# Tuning a helical minibinder against UPF0301 protein CMN45_07840

The starting design was an 88-residue helical minibinder aimed at the alphaproteobacterial UPF0301 protein CMN45_07840. Every structure and binding outcome here was computed, not measured.

Target sequence, possibly a single domain: MMKNALTGQLLIASPQIDDTRFANSVILICKHDSDQAMGLIINQKVNNLDLDALTSQLDIGTPLFNGDVPIHYGGPVEKSRGIVLHSKDHMIPESIIIGDVAAMTANIRIISEIAEGHGPSEFIIALGHAGWTAGQLEKEIKDNCWITMPYAHDLVFSCLSRNQWQDCYSRLGIATEHMSSSIGHA

Starting binder: SVRRETLRIFLENPLDLRVLFEKIKRLKDENEGEISEDLRRRLGRMMFKLNLIALENEEELEEFVRAFAADEEQAEEFRREWREEQRQ

The binder met the target with three helices and a loop. Its Leu15 and Leu17 formed backbone hydrogen bonds with the target's Gly82, Ala106 and Ser80, while its Asp16 made a salt bridge with the target's Arg81. Helices 2 and 3 leaned on the target's Leu49, Leu54 and Leu58. Each step mutated the working design, the best binder so far, and was compared with it.

## 1. Phe10Gln

Phe10, in helix 1, packed against the target's Arg81, Ile83, Ala106 and His129. Glutamine here was predicted to be harmful. No reliable pose emerged, perhaps because a flexible amide could not replace the ring's broad nonpolar face.

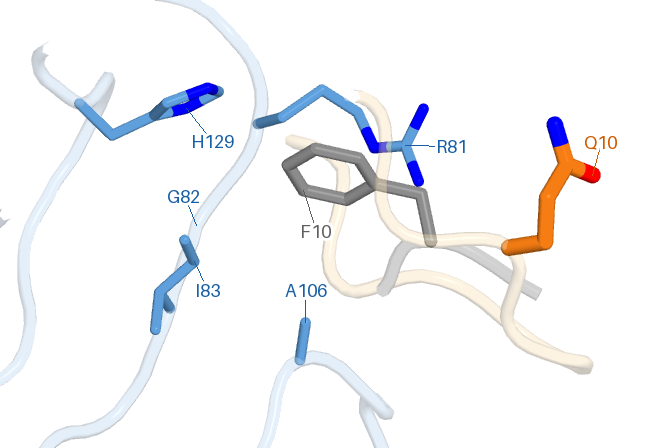
Phe10Gln near the target's Arg81, Ile83, Ala106 and His129, with the old side chain gray, the new one orange and target residues blue. Each close-up shows one of several predicted models, with close polar atoms joined by dashes; the text counts only contacts that most of the models share.

## 2. Ile35His

Ile35, in a binder loop, only grazed the target's Gln57. Predicted affinity was lower with histidine, and the binder's placement became uncertain. So faint a contact hardly explained the loss.

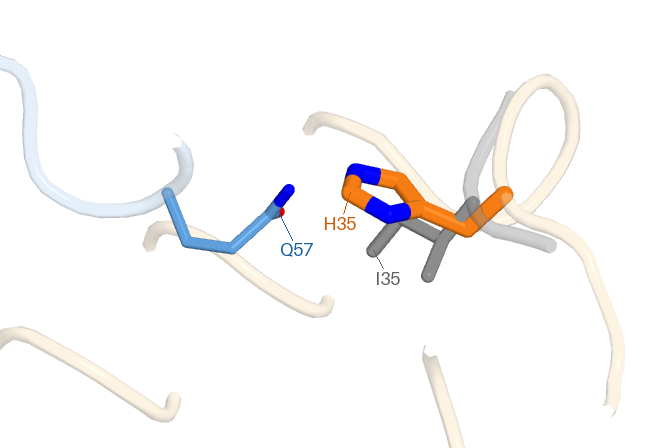
Ile35His, overlaid beside the target's Gln57.

## 3. Ile35Val + Lys49Leu

The same loop residue changed along with Lys49 of helix 3, which touched the target's Asn47 and shared a backbone hydrogen bond with it. The pair was expected to hurt. It gave no dependable complex, and neither mutation could be blamed individually.

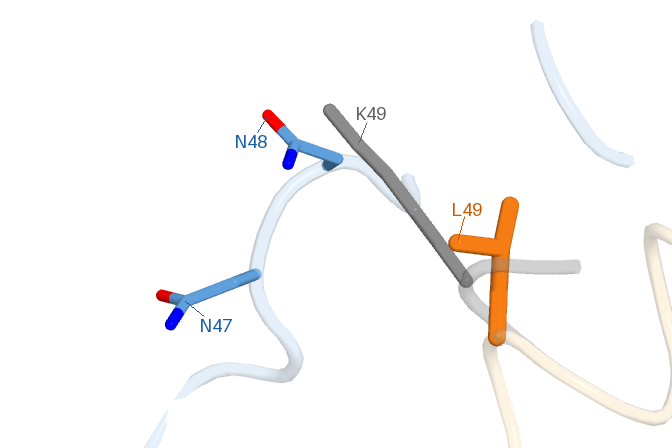
Lys49Leu beside the target's Asn47 and Asn48.

## 4. Phe10Val

This step replaced the ring lying against the target's Arg81 and Ile83 with a small branched side chain. Predicted affinity fell, with no trustworthy pose. Since valine and glutamine both fared worse, ring size may have mattered as well as hydrophobicity.

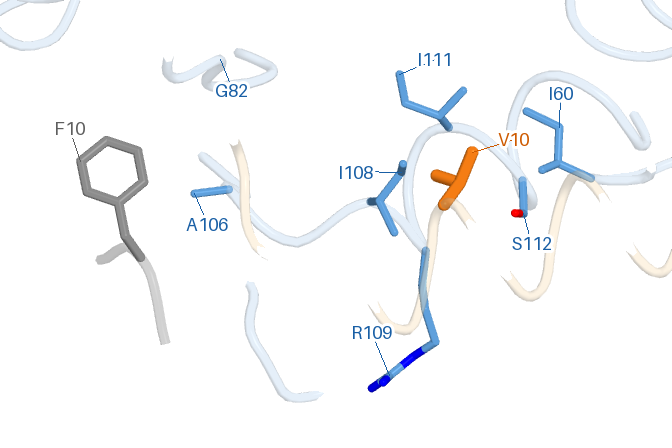
Phe10Val, overlaid near the target's Ala106, Ile108 and Ile111.

## 5. Lys23Asn

Lys23, in helix 2, had no lasting contact with the target. Asparagine was predicted to be harmful, and the binder found no convincing placement. Contacts offered no explanation, although asparagine generally suits helices less well than lysine.

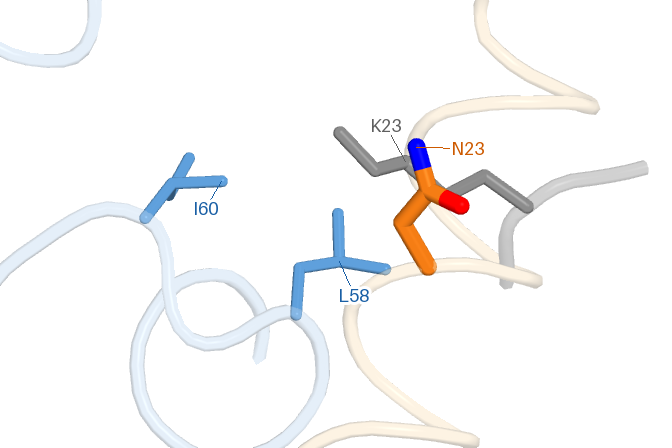
Lys23Asn, overlaid near the target's Leu58 and Ile60.

## 6. Met46Pro

Met46, in helix 3, rested on the target's Leu49 and Leu54. Proline was predicted to be harmless but no improvement, so the starting binder remained the working design. The pose shifted, leaving proline just brushing the target's Gln57. The binder's Leu50 picked up the target's Leu54 and Gln57, possibly compensating for the lost packing.

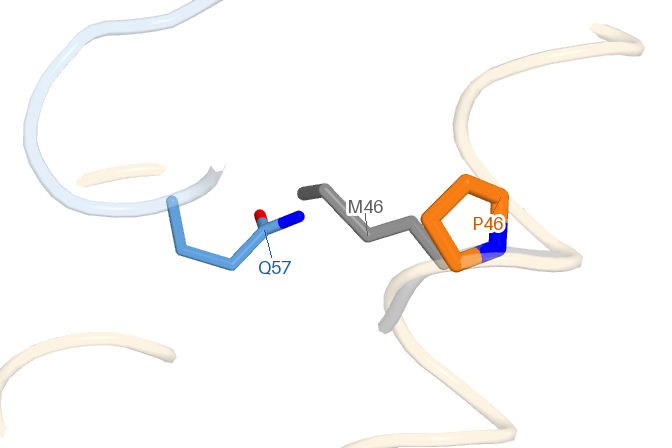
Met46Pro, overlaid beside the target's Gln57.

## 7. Val2Ile

Val2, at the start of helix 1, lightly touched the target's Gln36. Predicted affinity was far higher with isoleucine, and this became the working design.

Ile2 itself made no consistent contact, but the pose moved. The binder's Thr6 now met the target's Leu58, and its Leu7 met the target's Thr55 and Leu64, while its Asn13 lost a backbone hydrogen bond to the target's Ile108. The gain plausibly came from helix 1 covering this largely nonpolar patch, though why one added carbon prompted the move was unclear.

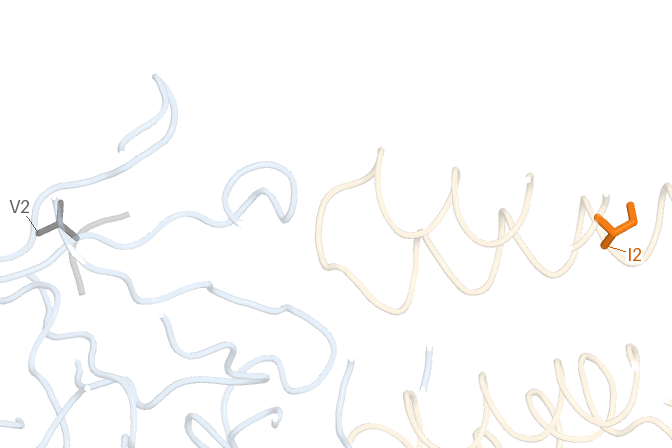
Val2Ile, overlaid, with no target residue close enough to draw.

## 8. Ala54Gln

Ala54, in helix 3, sat against the target's Lys79 and Ser80. Glutamine was expected to hurt badly. No credible pose remained, suggesting that a spot snug for a methyl group lacked room for a longer side chain.

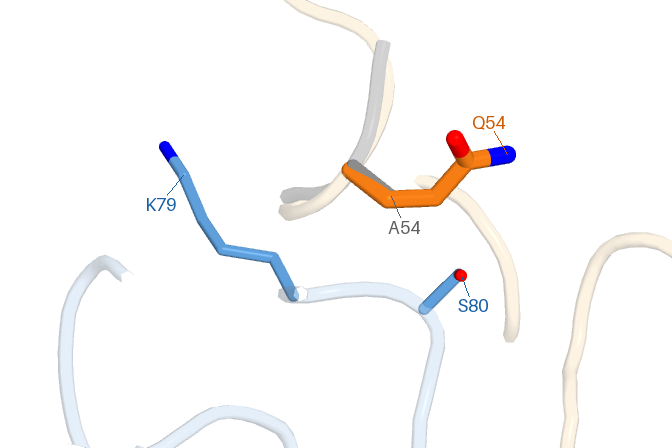
Ala54Gln beside the target's Lys79 and Ser80.

## 9. Leu11Pro + Ala54Gly

Leu11, in helix 1, skimmed the target's Leu64, Ile108 and Ser112, while Ala54 lay against the target's Lys79 and Ser80. Together the mutations were predicted to be very harmful. The binder docked differently, with Pro11 on the target's Ala106 and Gly54 out of regular contact. Proline and glycine both tend to destabilize helices, so either could have contributed.

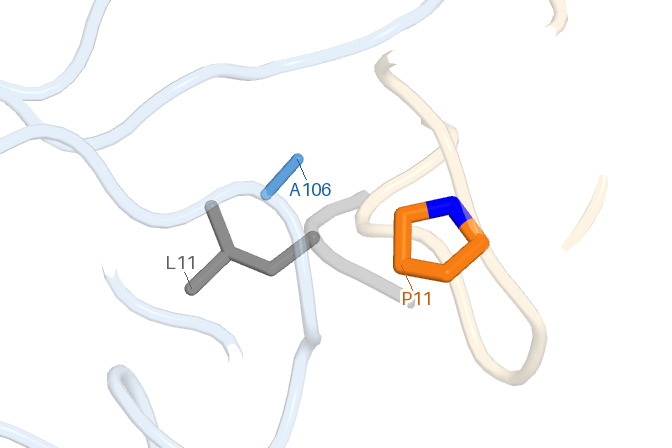
Leu11Pro, overlaid beside the target's Ala106.

## 10. Pro14Leu + Arg18Lys

Pro14, in the loop after helix 1, scarcely reached the target's Ala106. Arg18, in helix 2, sat near the target's Arg81, another positive charge. The pair was predicted to be helpful, and both mutations joined the working design.

Leu14 packed on the target's Leu51 and Ile111, and Lys18 on the target's Ser80. The binder's Leu15 also gained the target's Val84 and Ala106. Added hydrophobic burial or eased charge repulsion might have been responsible; this step alone could not separate them.

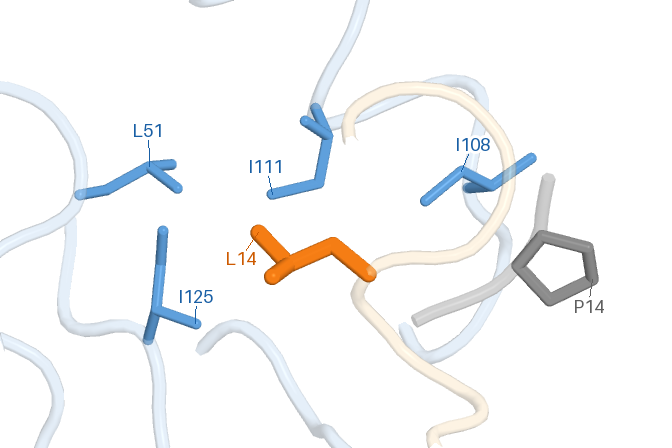
Pro14Leu, overlaid among the target's Leu51, Ile108, Ile111 and Ile125.

## 11. Leu15Ala + Asp16Asn

In the same loop, Leu15 hydrogen-bonded to the backbone of the target's Gly82 and nestled among the target's Val84, Ala106, Ile108 and Ile111. Asp16 held the salt bridge to the target's Arg81. Predicted affinity dropped steeply. The pose shifted and neither replacement stayed in contact. A hydrophobic anchor and a charge pair had vanished together, so their separate worth remained unknown.

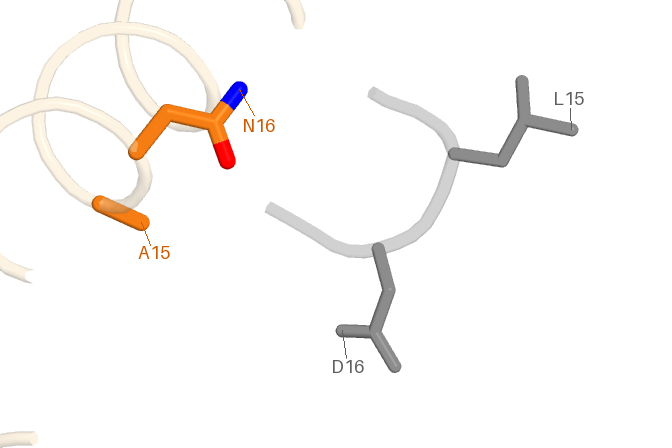
Leu15Ala + Asp16Asn, overlaid, with no target residue near enough to draw.

## 12. Lys18Arg

Lys18 lay against the target's Ser80. Restoring arginine left predicted affinity about the same, and the working design kept lysine. Arg18 only brushed that serine. Because this reversal mattered so little, Leu14 probably supplied the gain in step 10.

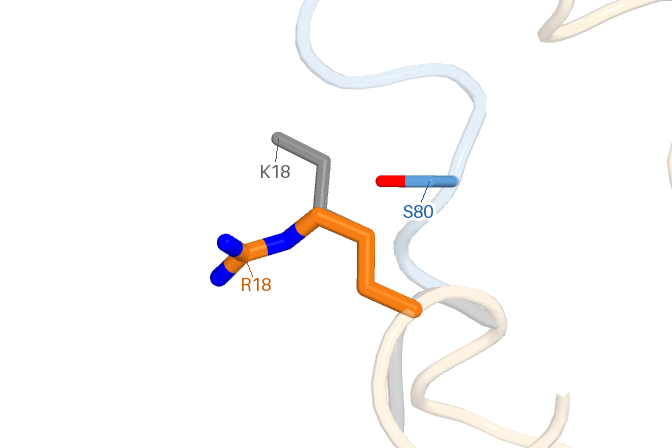
Lys18Arg beside the target's Ser80.

## 13. Leu50Ile

Leu50, in helix 3, packed on the target's Leu49 and Leu54. Its isomer was expected to hurt considerably. Ile50 kept the target's Leu49 but traded the target's Leu54 for Lys79 and Leu127, while the binder's Ile53 lost the target's Val46 and Leu127. Branching closer to the backbone may have disrupted how these neighbors shared the surface.

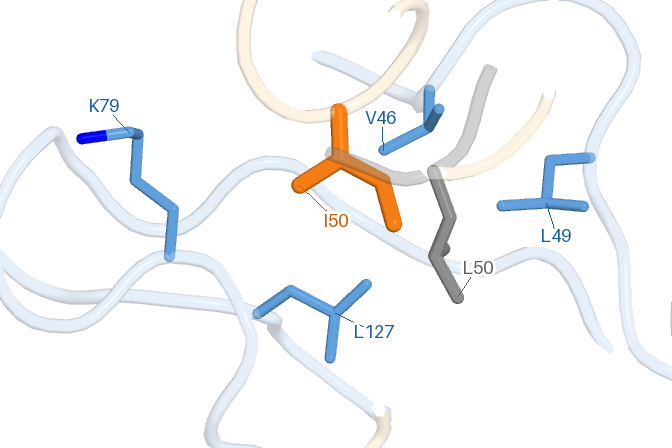
Leu50Ile among the target's Val46, Leu49, Lys79 and Leu127.

## 14. Phe10Trp + Leu43Phe

Phe10 by now rested on the target's Leu54, and Leu43 of helix 3 grazed the target's Leu58. With both enlarged, predicted affinity was much lower. No reliable complex formed. Crowding was a plausible cause, but could not be pinned on either ring.

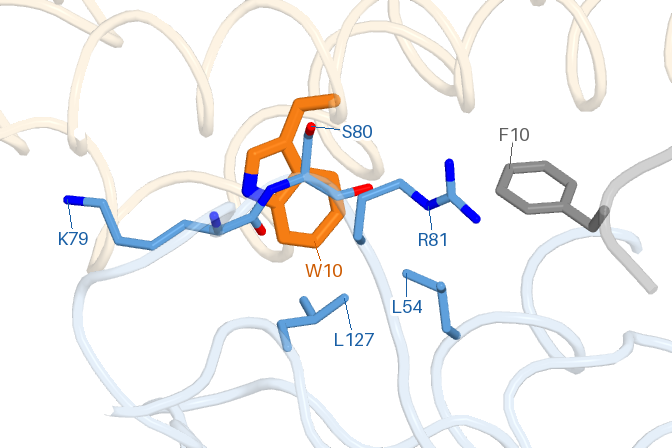
Phe10Trp, overlaid near the target's Leu54, Arg81 and Leu127.

## 15. Arg42Asn

Arg42, in helix 3, hydrogen-bonded to the backbone of the target's Gln57. Asparagine was predicted to be harmless, without an advantage, and was not kept. The shorter side chain just skimmed that glutamine, implying that the hydrogen bond contributed little.

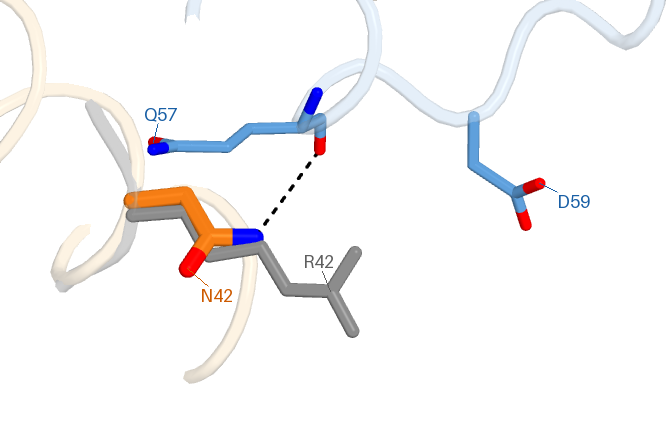
Arg42Asn near the target's Gln57 and Asp59.

## 16. Leu14Val + Ile53Glu

Leu14 spanned the target's Leu51 and Ile111. Ile53, in helix 3, covered the target's Val46 and Leu127 and shared a backbone hydrogen bond with the target's Lys79. The combination was predicted to be strongly harmful.

In a shifted pose, Val14 retained only the target's Ile111, and Glu53 made glancing contact with the target's Arg21 and Tyr73. Shortening one hydrophobic side chain and charging another could each have weakened the packing.

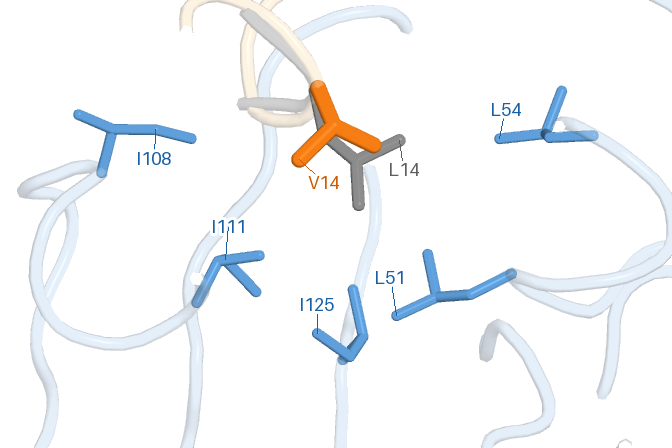
Leu14Val among the target's Leu51, Leu54, Ile108 and Ile111.

## 17. Leu7Phe + Phe10Gln

In helix 1, Leu7 fitted among the target's Thr55, Leu58, Ile60 and Leu64, and Phe10 touched the target's Leu54. These mutations were expected to hurt severely. The binder's placement became uncertain. Glutamine had already fared poorly in step 1, but in another pose, so either change might have been responsible.

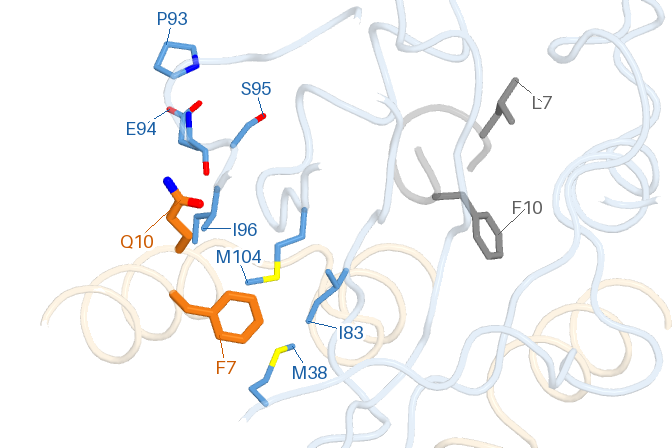
Leu7Phe + Phe10Gln, overlaid near the target's Ile83, Glu94 and Met104.

## What the predictions favor

The best design came from step 10 and carried Val2Ile + Pro14Leu + Arg18Lys. Its interface was confidently modelled, and its predicted affinity was far higher than the starting binder's.

Final binder: SIRRETLRIFLENLLDLKVLFEKIKRLKDENEGEISEDLRRRLGRMMFKLNLIALENEEELEEFVRAFAADEEQAEEFRREWREEQRQ

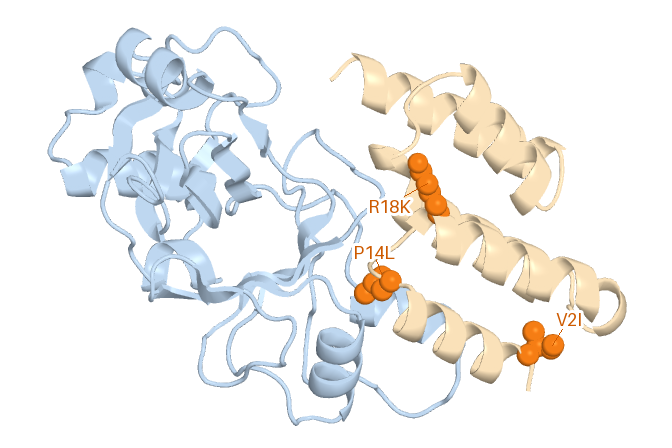
The final complex, with the target pale blue, the binder pale orange and side chains differing from the start as orange spheres.

The predictions favored close-fitting hydrophobic side chains. In helix 1, that meant Leu7 and Phe10 on the target's patch from Leu54 to Leu64, a placement that arrived with Ile2. In the loop, it meant Leu14 and Leu15 around the target's Ile111, beside an acidic Asp16 facing the target's Arg81. The binder's Leu15 and Leu17 also paired their backbones with the target's Gly82 and Ser80. In helix 3, it meant Leu50 on the target's Leu49 and Leu54, Ile53 on the target's Val46 and Leu127, and a small Ala54 against the target's Lys79 and Ser80. Support for binder positions 7, 15, 16 and 53 rested on contacts and paired mutations only.

Binder position 18 accepted lysine or arginine, and position 42 tolerated asparagine. The predictions argued against Gln or Val at binder position 10, Ile at 50, Gln at 54 and, despite little or no target contact, Asn at 23 and His at 35. More tentatively, they discouraged shrinking the loop leucines, adding bulkier rings or putting charge on the hydrophobic face.